Client: The target is a NUDIX hydrolase domain-like protein from Mucorales.

Target sequence: EYGLTAREGRANNTVDENGIRQVAGCLPIDPINHRFLLITSTSDKNVWVIPKGGWEQDETVRQAAMRETWEEAGVKGPLTRHIGTFVEKAREGGIRAHHWIYEMEIREVAQRFPEEHKRERRW

Starting nanobody, numbered sequentially: DVQLVESGGGLVQPGGSLRLSCAASGRISSSDGMGWFRQAPGKEREFVVAIFSLGLSIDAVSLEGRFTISRDNAKNTVYLQINSLRPEDTAVYYCASDKGALLYISTSDSSYDYWGQGTLVTVSS

Computed backbone of the complex, before any changes:
Amino acid sequence: EYGLTAREGRANNTVDENGIRQVAGCLPIDPINHRFLLITSTSDKNVWVIPKGGWEQDETVRQAAMRETWEEAGVKGPLTRHIGTFVEKAREGGIRAHHWIYEMEIREVAQRFPEEHKRERRW
Amino acid sequence: DVQLVESGGGLVQPGGSLRLSCAASGRISSSDGMGWFRQAPGKEREFVVAIFSLGLSIDAVSLEGRFTISRDNAKNTVYLQINSLRPEDTAVYYCASDKGALLYISTSDSSYDYWGQGTLVTVSS
């Protein structure tokens, strides 16, 4: 059961053998109404993102995807598939991060959640 | 770096449909965000619809789902399907690209790096 407080800091973030940061997240799907949930970026309210964040060393990547989705979007549900792993490139070249993205079937939408004051949600 | 050219505009009757095309010269990636904006005479440019890397799209709610974006990466082309045309849809329609927009989509015209010159759609009253 997830709490109302987001985990802080990056000290425990997972990196691969080349030191590349690993990020996990979900595309939350409402299968009944055939829609998906996006949230605002904390840096620009006109930018809409899927919930995602750093994969921490004390959890699996699937656990990280679910945790970040709860913290940022306030939704819970089973992961139905791995959509893909996406490469984020740095401006000067190289790879800044790998993004592990899963599809989540939403079973619960909370009224309160850890980042509710930082995020707007949109269907 | 990327040049965008819209086509397919013209005069249409109310209730009709029209498909606009946006051909890109230069390399666009499936990770780039693509969007359509429009500007009616005397008004500010407004967001219509955009598509991002997962094939998902966000449209302006006020347009009631009448506008659909699609992408054909093999042809390096993005399309705008406009249905149930109304006289208020009369505007110059612009295609725009947000290079490197991985896993996000923007509704603000200031987020887009490359713009076409526009194609005029006129809906007779």

Consultant: All structures and effects on binding here come from computation, not from experiment.

Client: What do I58Y in CDR2 and L103E in CDR3 do?

Consultant: The variant scores far below the starting design, which remains the parent. Binder I58 packs against target L38, W48 and R122, and binder L103 against K52, H99 and I101. No reliable pose emerges after the swaps. Burying glutamate's charge could be costly, but the bulkier tyrosine may contribute too.

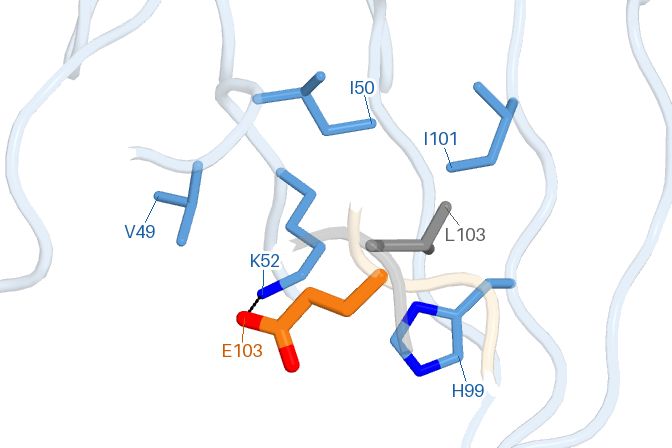
L103E near target K52, H99 and I101, with the old side chain gray, the new one orange and target residues blue. Dashes in these pictures mark polar contacts in a single prediction; the discussion ignores those that don't recur across predictions.

Client: How about F52M and L56V, both in CDR2?

Consultant: Computed binding goes up, making this the new parent. Binder F52 has no stable contact, whereas flexible methionine reaches target L38. Valine keeps the leucine's contacts with target L27 and F36 and also meets L38. In CDR3, L103 picks up target I50 and Y104 picks up V49. Fuller hydrophobic packing is a likely reason, though neither swap is tested alone.

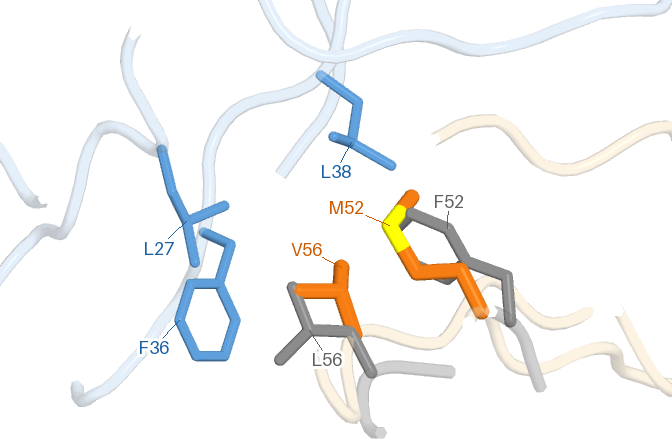
L56V and F52M beside target L27, F36 and L38.

Client: And L103W with I105T in CDR3?

Consultant: That pair underperforms badly in silico, with no dependable pose. In the parent, L103 nestles among target I50, K52, H99 and I101, where tryptophan may be too large. Binder I105 makes a backbone-to-backbone hydrogen bond with target W48. Threonine could still form it, so any harm from that swap would probably be indirect.

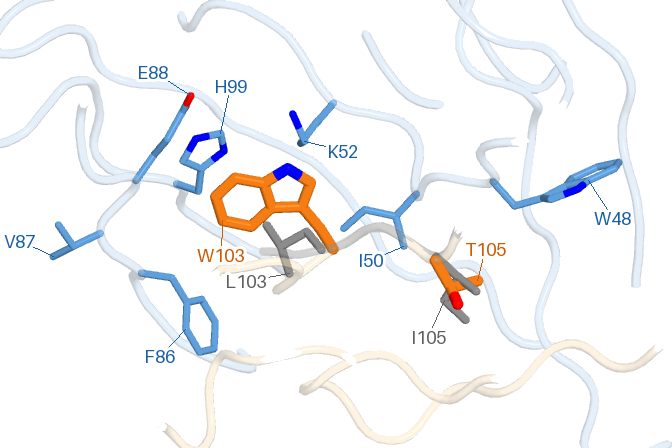
L103W and I105T with target W48, I50, K52 and H99.

Client: What if the next step is L102R and L103N?

Consultant: It scores far below the parent. Binder L102 lies against target F86, E88 and H99, next to the site L103 fills, and the variant cannot be placed with confidence. Replacing adjacent leucines with a charged and a polar residue plausibly strips CDR3 of a hydrophobic anchor.

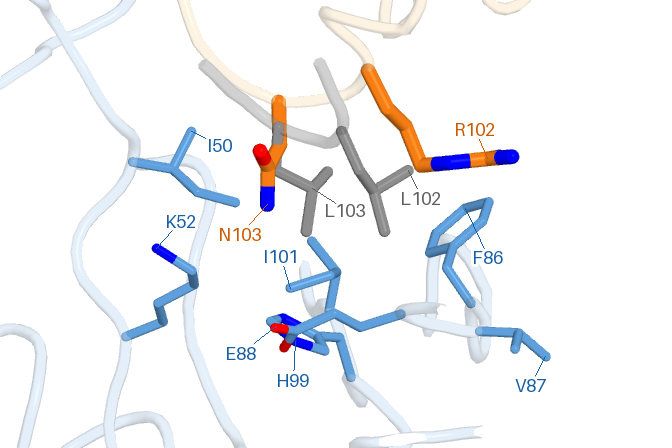
L103N and L102R near target I50, F86, E88 and H99.

Client: Further along CDR3, what about S106L and S108T?

Consultant: Computed binding drops sharply, and no trustworthy pose remains. Binder S106 only grazes target N46 and V47, while S108 rests on N46. Larger side chains might disturb the loop's shape, but such light contacts do not explain so large a loss.

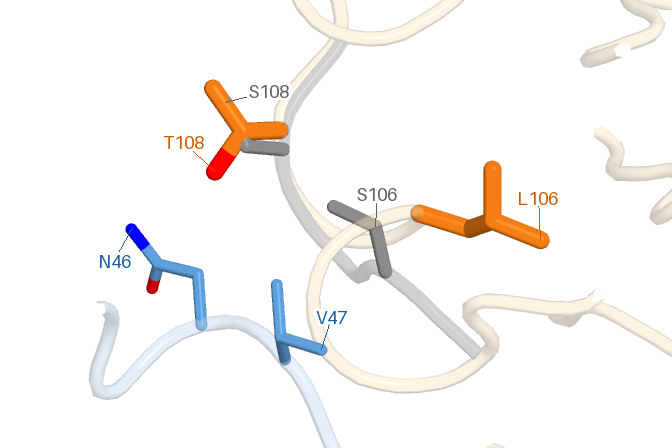
S106L and S108T laid onto the parent's pose, by target N46 and V47.

Client: How does I58F with L102A compare?

Consultant: It scores about level with the parent, which stays. Phenylalanine keeps the isoleucine's contacts with target L38 and W48 and adds R122, which binder V61 also meets. Alanine gives up the leucine's contacts, and L103 trades target I50 for F86. Gains and losses may cancel, but the side chain at 102 appears dispensable here.

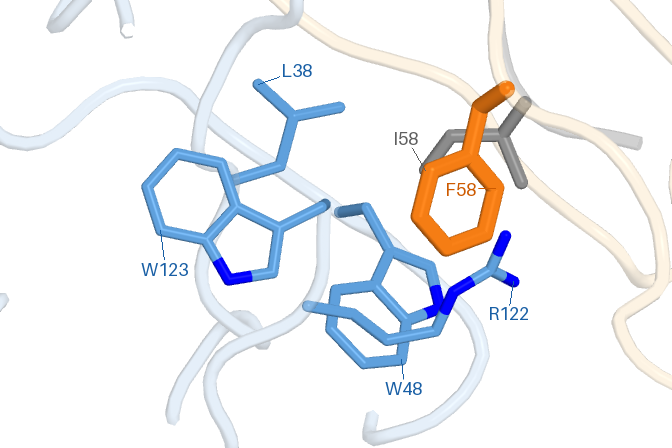
I58F among target L38, W48, R122 and W123.

Client: What comes of M52R, L102F and L103F together?

Consultant: They underperform the parent by a wide margin in silico, leaving no credible pose. Arginine puts a charge where binder M52 touches hydrophobic target L38, and neighboring phenylalanines may crowd the area the leucines cover around target H99. The loss cannot be pinned on any one swap.

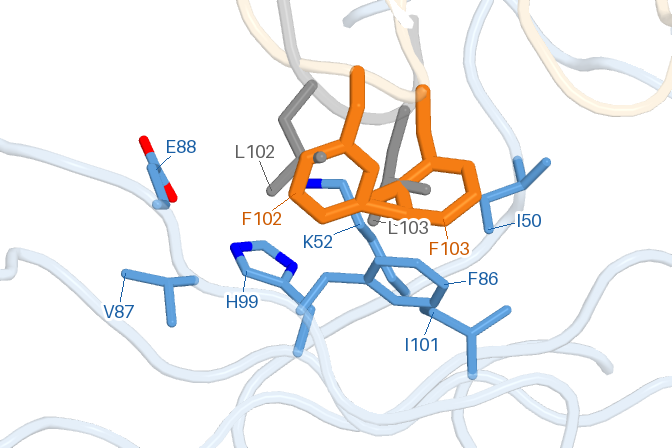
L103F and L102F near target I50, F86, H99 and I101.

Client: And L54V in CDR2 with S108R in CDR3?

Consultant: Computed binding is essentially unchanged, so neither is kept. Valine leans on target F86 as leucine does. Arginine retains the serine's contact with target N46 and forms a salt bridge with D44, while binder T107 gains a hydrogen bond to N46. Those polar additions bring no net benefit here, perhaps because the smaller valine offsets them.

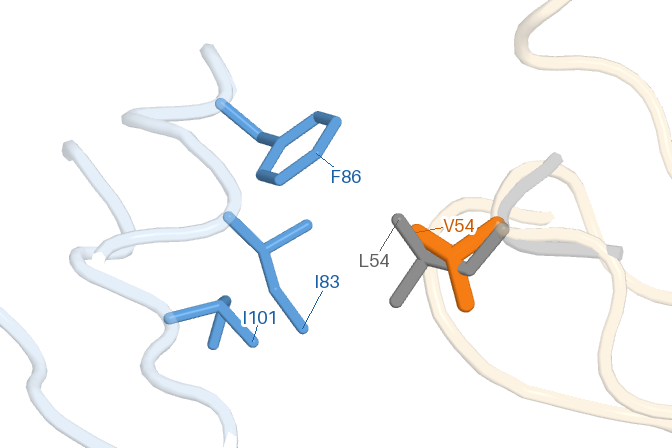
L54V beside target I83, F86 and I101.

Client: Suppose S108R comes with I58L instead?

Consultant: This pair outperforms the parent in silico and replaces it. Arginine again bridges to target D44, and binder T107 again gains its bond to N46. Leucine holds the isoleucine's contacts with target L38 and W48 and extends to R122, as does framework residue V61. Leucine's different branching may suit this patch, although the evidence supports only the combination.

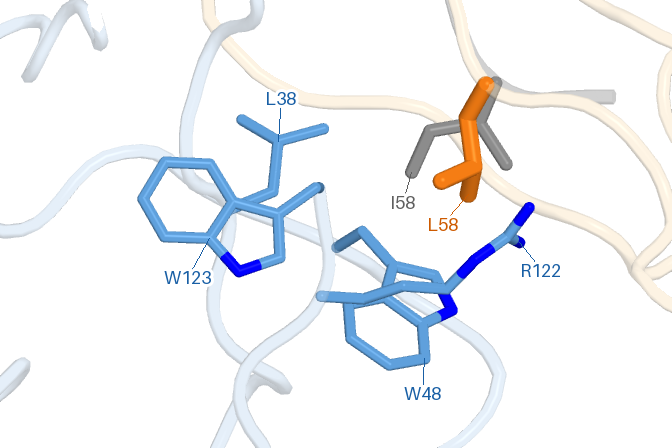
I58L against target L38, W48, R122 and W123.

Client: What happens with L54W, L103G and T107I?

Consultant: Computed binding falls steeply, and the pose becomes uncertain. Glycine removes the side chain that fills the site by target I50 and I101. Tryptophan adds bulk where binder L54 meets target F86, and isoleucine lacks the hydroxyl that T107 offers to target N46. Any of these could matter.

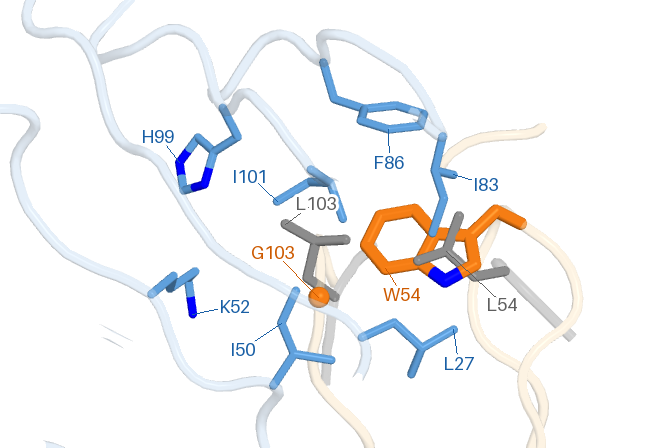
L103G and L54W with target I50, F86, H99 and I101.

Client: How about one swap per CDR: S31D, S53R and L103F?

Consultant: The variant ties with the parent, roughly, and is not carried forward. Binder position 31 has no lasting contact either way. Arginine at the previously unengaged 53 lies on target F86, while binder L54 moves from F86 to I83. Phenylalanine keeps target I50 and I101, loses K52 and H99, and gains F86. This looks like a rearrangement of packing, and it suggests 103 can accommodate a ring.

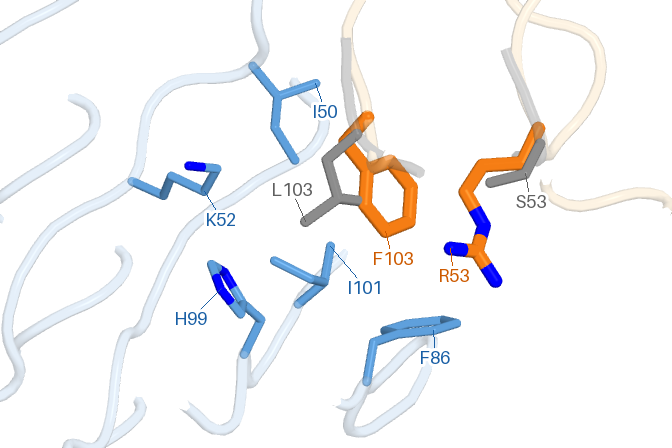
L103F and S53R near target I50, F86 and I101.

Client: And L54I with L103A?

Consultant: That scores below the parent. Isoleucine preserves the contact with target F86, but alanine reaches only I50, giving up K52, H99 and I101. Binder D98 and D113 form new salt bridges with target R91, and L102 touches H99, yet these apparently cannot make up for the underfilled site.

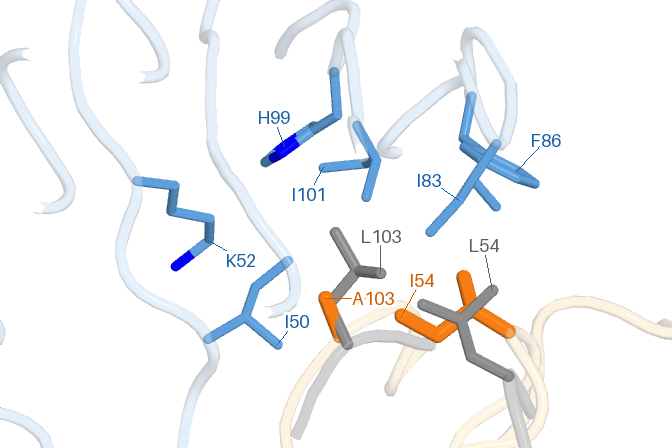
L103A and L54I with target I50, K52, F86, H99 and I101.

Client: What do S106F and R108K do?

Consultant: In silico they underperform severely, with no convincing pose. Lysine keeps the charge that binder R108 presents to target D44, but has less reach and fewer hydrogen-bond donors. Phenylalanine replaces a serine that just brushes target N46 and V47. Both bulky replacements at 106 accompany large losses, hinting at limited room, though each comes with a swap at 108.

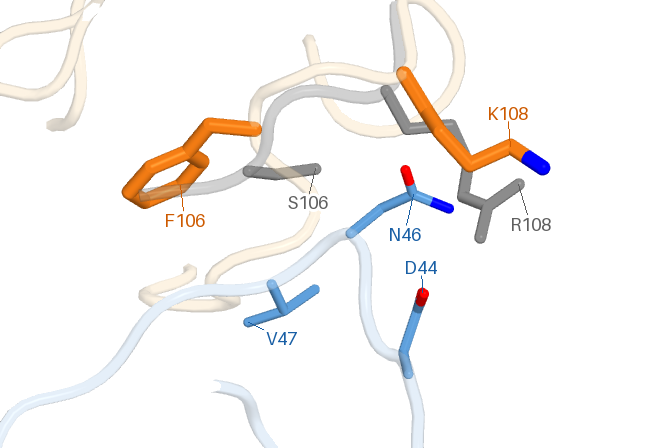
S106F and R108K laid onto the parent's pose, by target D44, N46 and V47.

Client: What about L58P with Y104F?

Consultant: Computed binding goes down a long way, and the binder has no well-defined placement. Proline constrains the backbone and would struggle to replace leucine against target L38, W48 and R122. Binder Y104, which rests on target V47, loses only its hydroxyl. Proline is the likelier cause, but that is an inference.

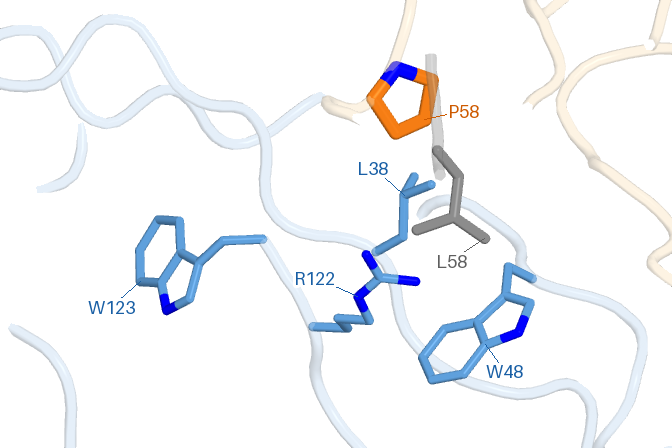
L58P laid onto the parent's pose, near target L38, W48 and R122.

Client: And I105L with T107M?

Consultant: The pair scores below the parent. Both positions keep their backbone-to-backbone hydrogen bonds, 105 with target W48 and 107 with N46. Methionine packs against N46 and W48 but forfeits threonine's other hydrogen bonds to N46, and binder L102 gains target E88. The added packing may be a poor trade for those bonds, though the altered branching at 105 could also count.

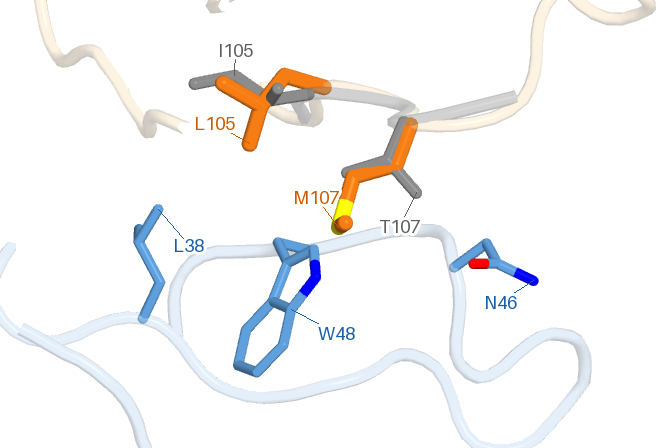
I105L and T107M beside target L38, N46 and W48.

Client: How do L103K and Y104K fare?

Consultant: They score far below the parent, and the binder adopts a different pose. The contacts with target V47 and the site around I50 are gone. Instead, binder K103 makes a backbone hydrogen bond with target Q111, and K104 lies against E108 and A110. Adjacent positive charges probably suit the original, largely hydrophobic surface poorly, especially near target K52.

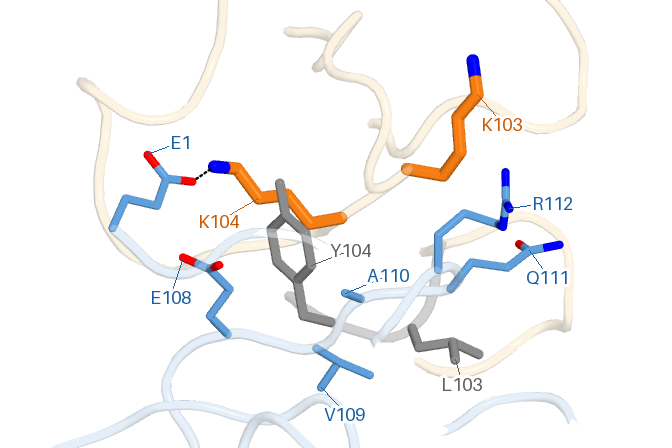
L103K and Y104K near target E108, A110 and Q111, with the old binder laid onto the new pose.

Client: What about S31D, L103F and Y104R?

Consultant: Computed binding holds about steady, and the parent stands. Aspartate at the formerly unengaged 31 skims target F86. Phenylalanine retains all the leucine's partners and adds F86, while binder L102 gains target E88. Arginine lies on target V47 as tyrosine does, presumably using its aliphatic stem, so a charge at 104 can be tolerated in this setting.

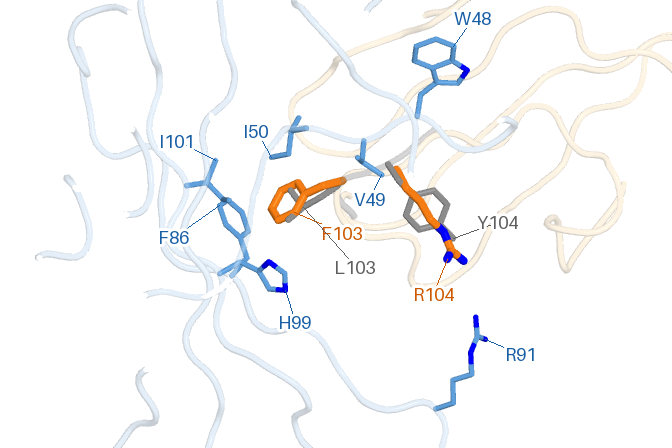
L103F and Y104R with target V49, I50, F86, H99 and I101.

Client: And M34Y in CDR1 with L103F and D109P in CDR3?

Consultant: This variant outperforms the parent in silico and takes its place. Phenylalanine keeps target I50, K52, H99 and I101, adds F86, and gains a backbone-to-backbone hydrogen bond with I50. Binder positions 34 and 109 make no persistent target contact before or after. Since L103F brings no net gain in its other combinations, tyrosine or proline may help by shaping the loops, which the contacts cannot confirm.

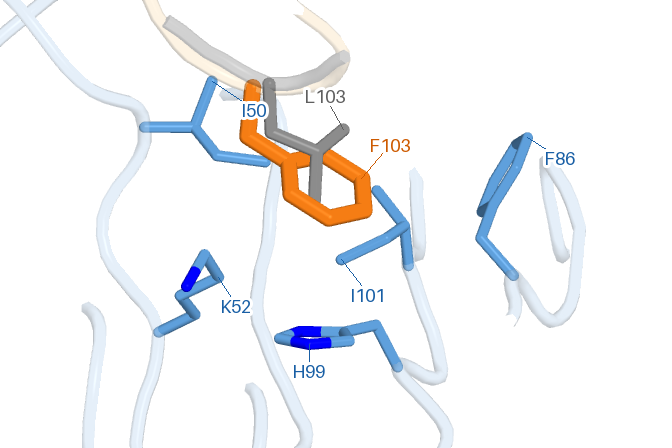
L103F among target I50, K52, F86, H99 and I101.

Client: Which design comes out best overall?

Consultant: That last one, carrying M34Y, F52M, L56V, I58L, L103F, S108R and D109P. It scores far above the start, with moderate confidence in its predicted interface.

Its sequence is: DVQLVESGGGLVQPGGSLRLSCAASGRISSSDGYGWFRQAPGKEREFVVAIMSLGVSLDAVSLEGRFTISRDNAKNTVYLQINSLRPEDTAVYYCASDKGALFYISTRPSSYDYWGQGTLVTVSS

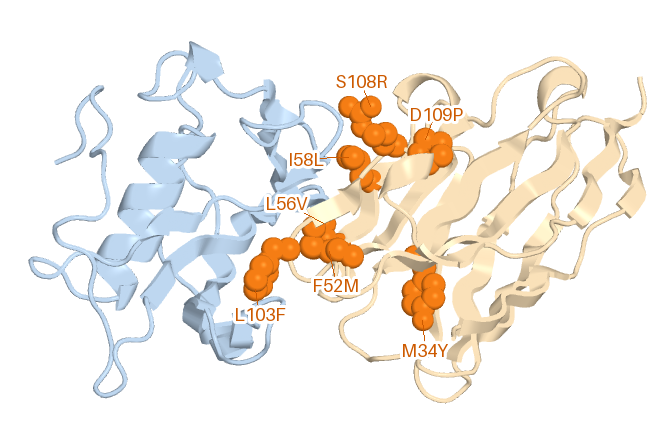
The whole final complex, with the target pale blue, the binder pale orange and side chains that differ from the start as orange spheres.

Client: So what does this target want from a binder?

Consultant: The predictions favor hydrophobic packing from CDR2 and CDR3, flanked by polar contacts. In CDR2, that means moderately sized nonpolar side chains: M52, V56 and L58 over target L27, F36, L38 and W48, and L54 on F86. Binder D59 adds a salt bridge and a backbone hydrogen bond to target R122.

In CDR3, they favor leucine or phenylalanine at 103, filling the site lined by target I50, K52, H99 and I101. The backbone at binder 103, 105 and 107 bonds to target I50, W48 and N46. Threonine at 107 supplies further hydrogen bonds, and arginine at 108 pairs with target D44. Positions 102 and 104 appear to allow some variation.

The predictions argue against tiny, polar, charged or tryptophan side chains at 103, bulk at 106, proline at 58 and loss of the hydroxyl at 107. Because every swap comes with others, these preferences are inferred from combinations.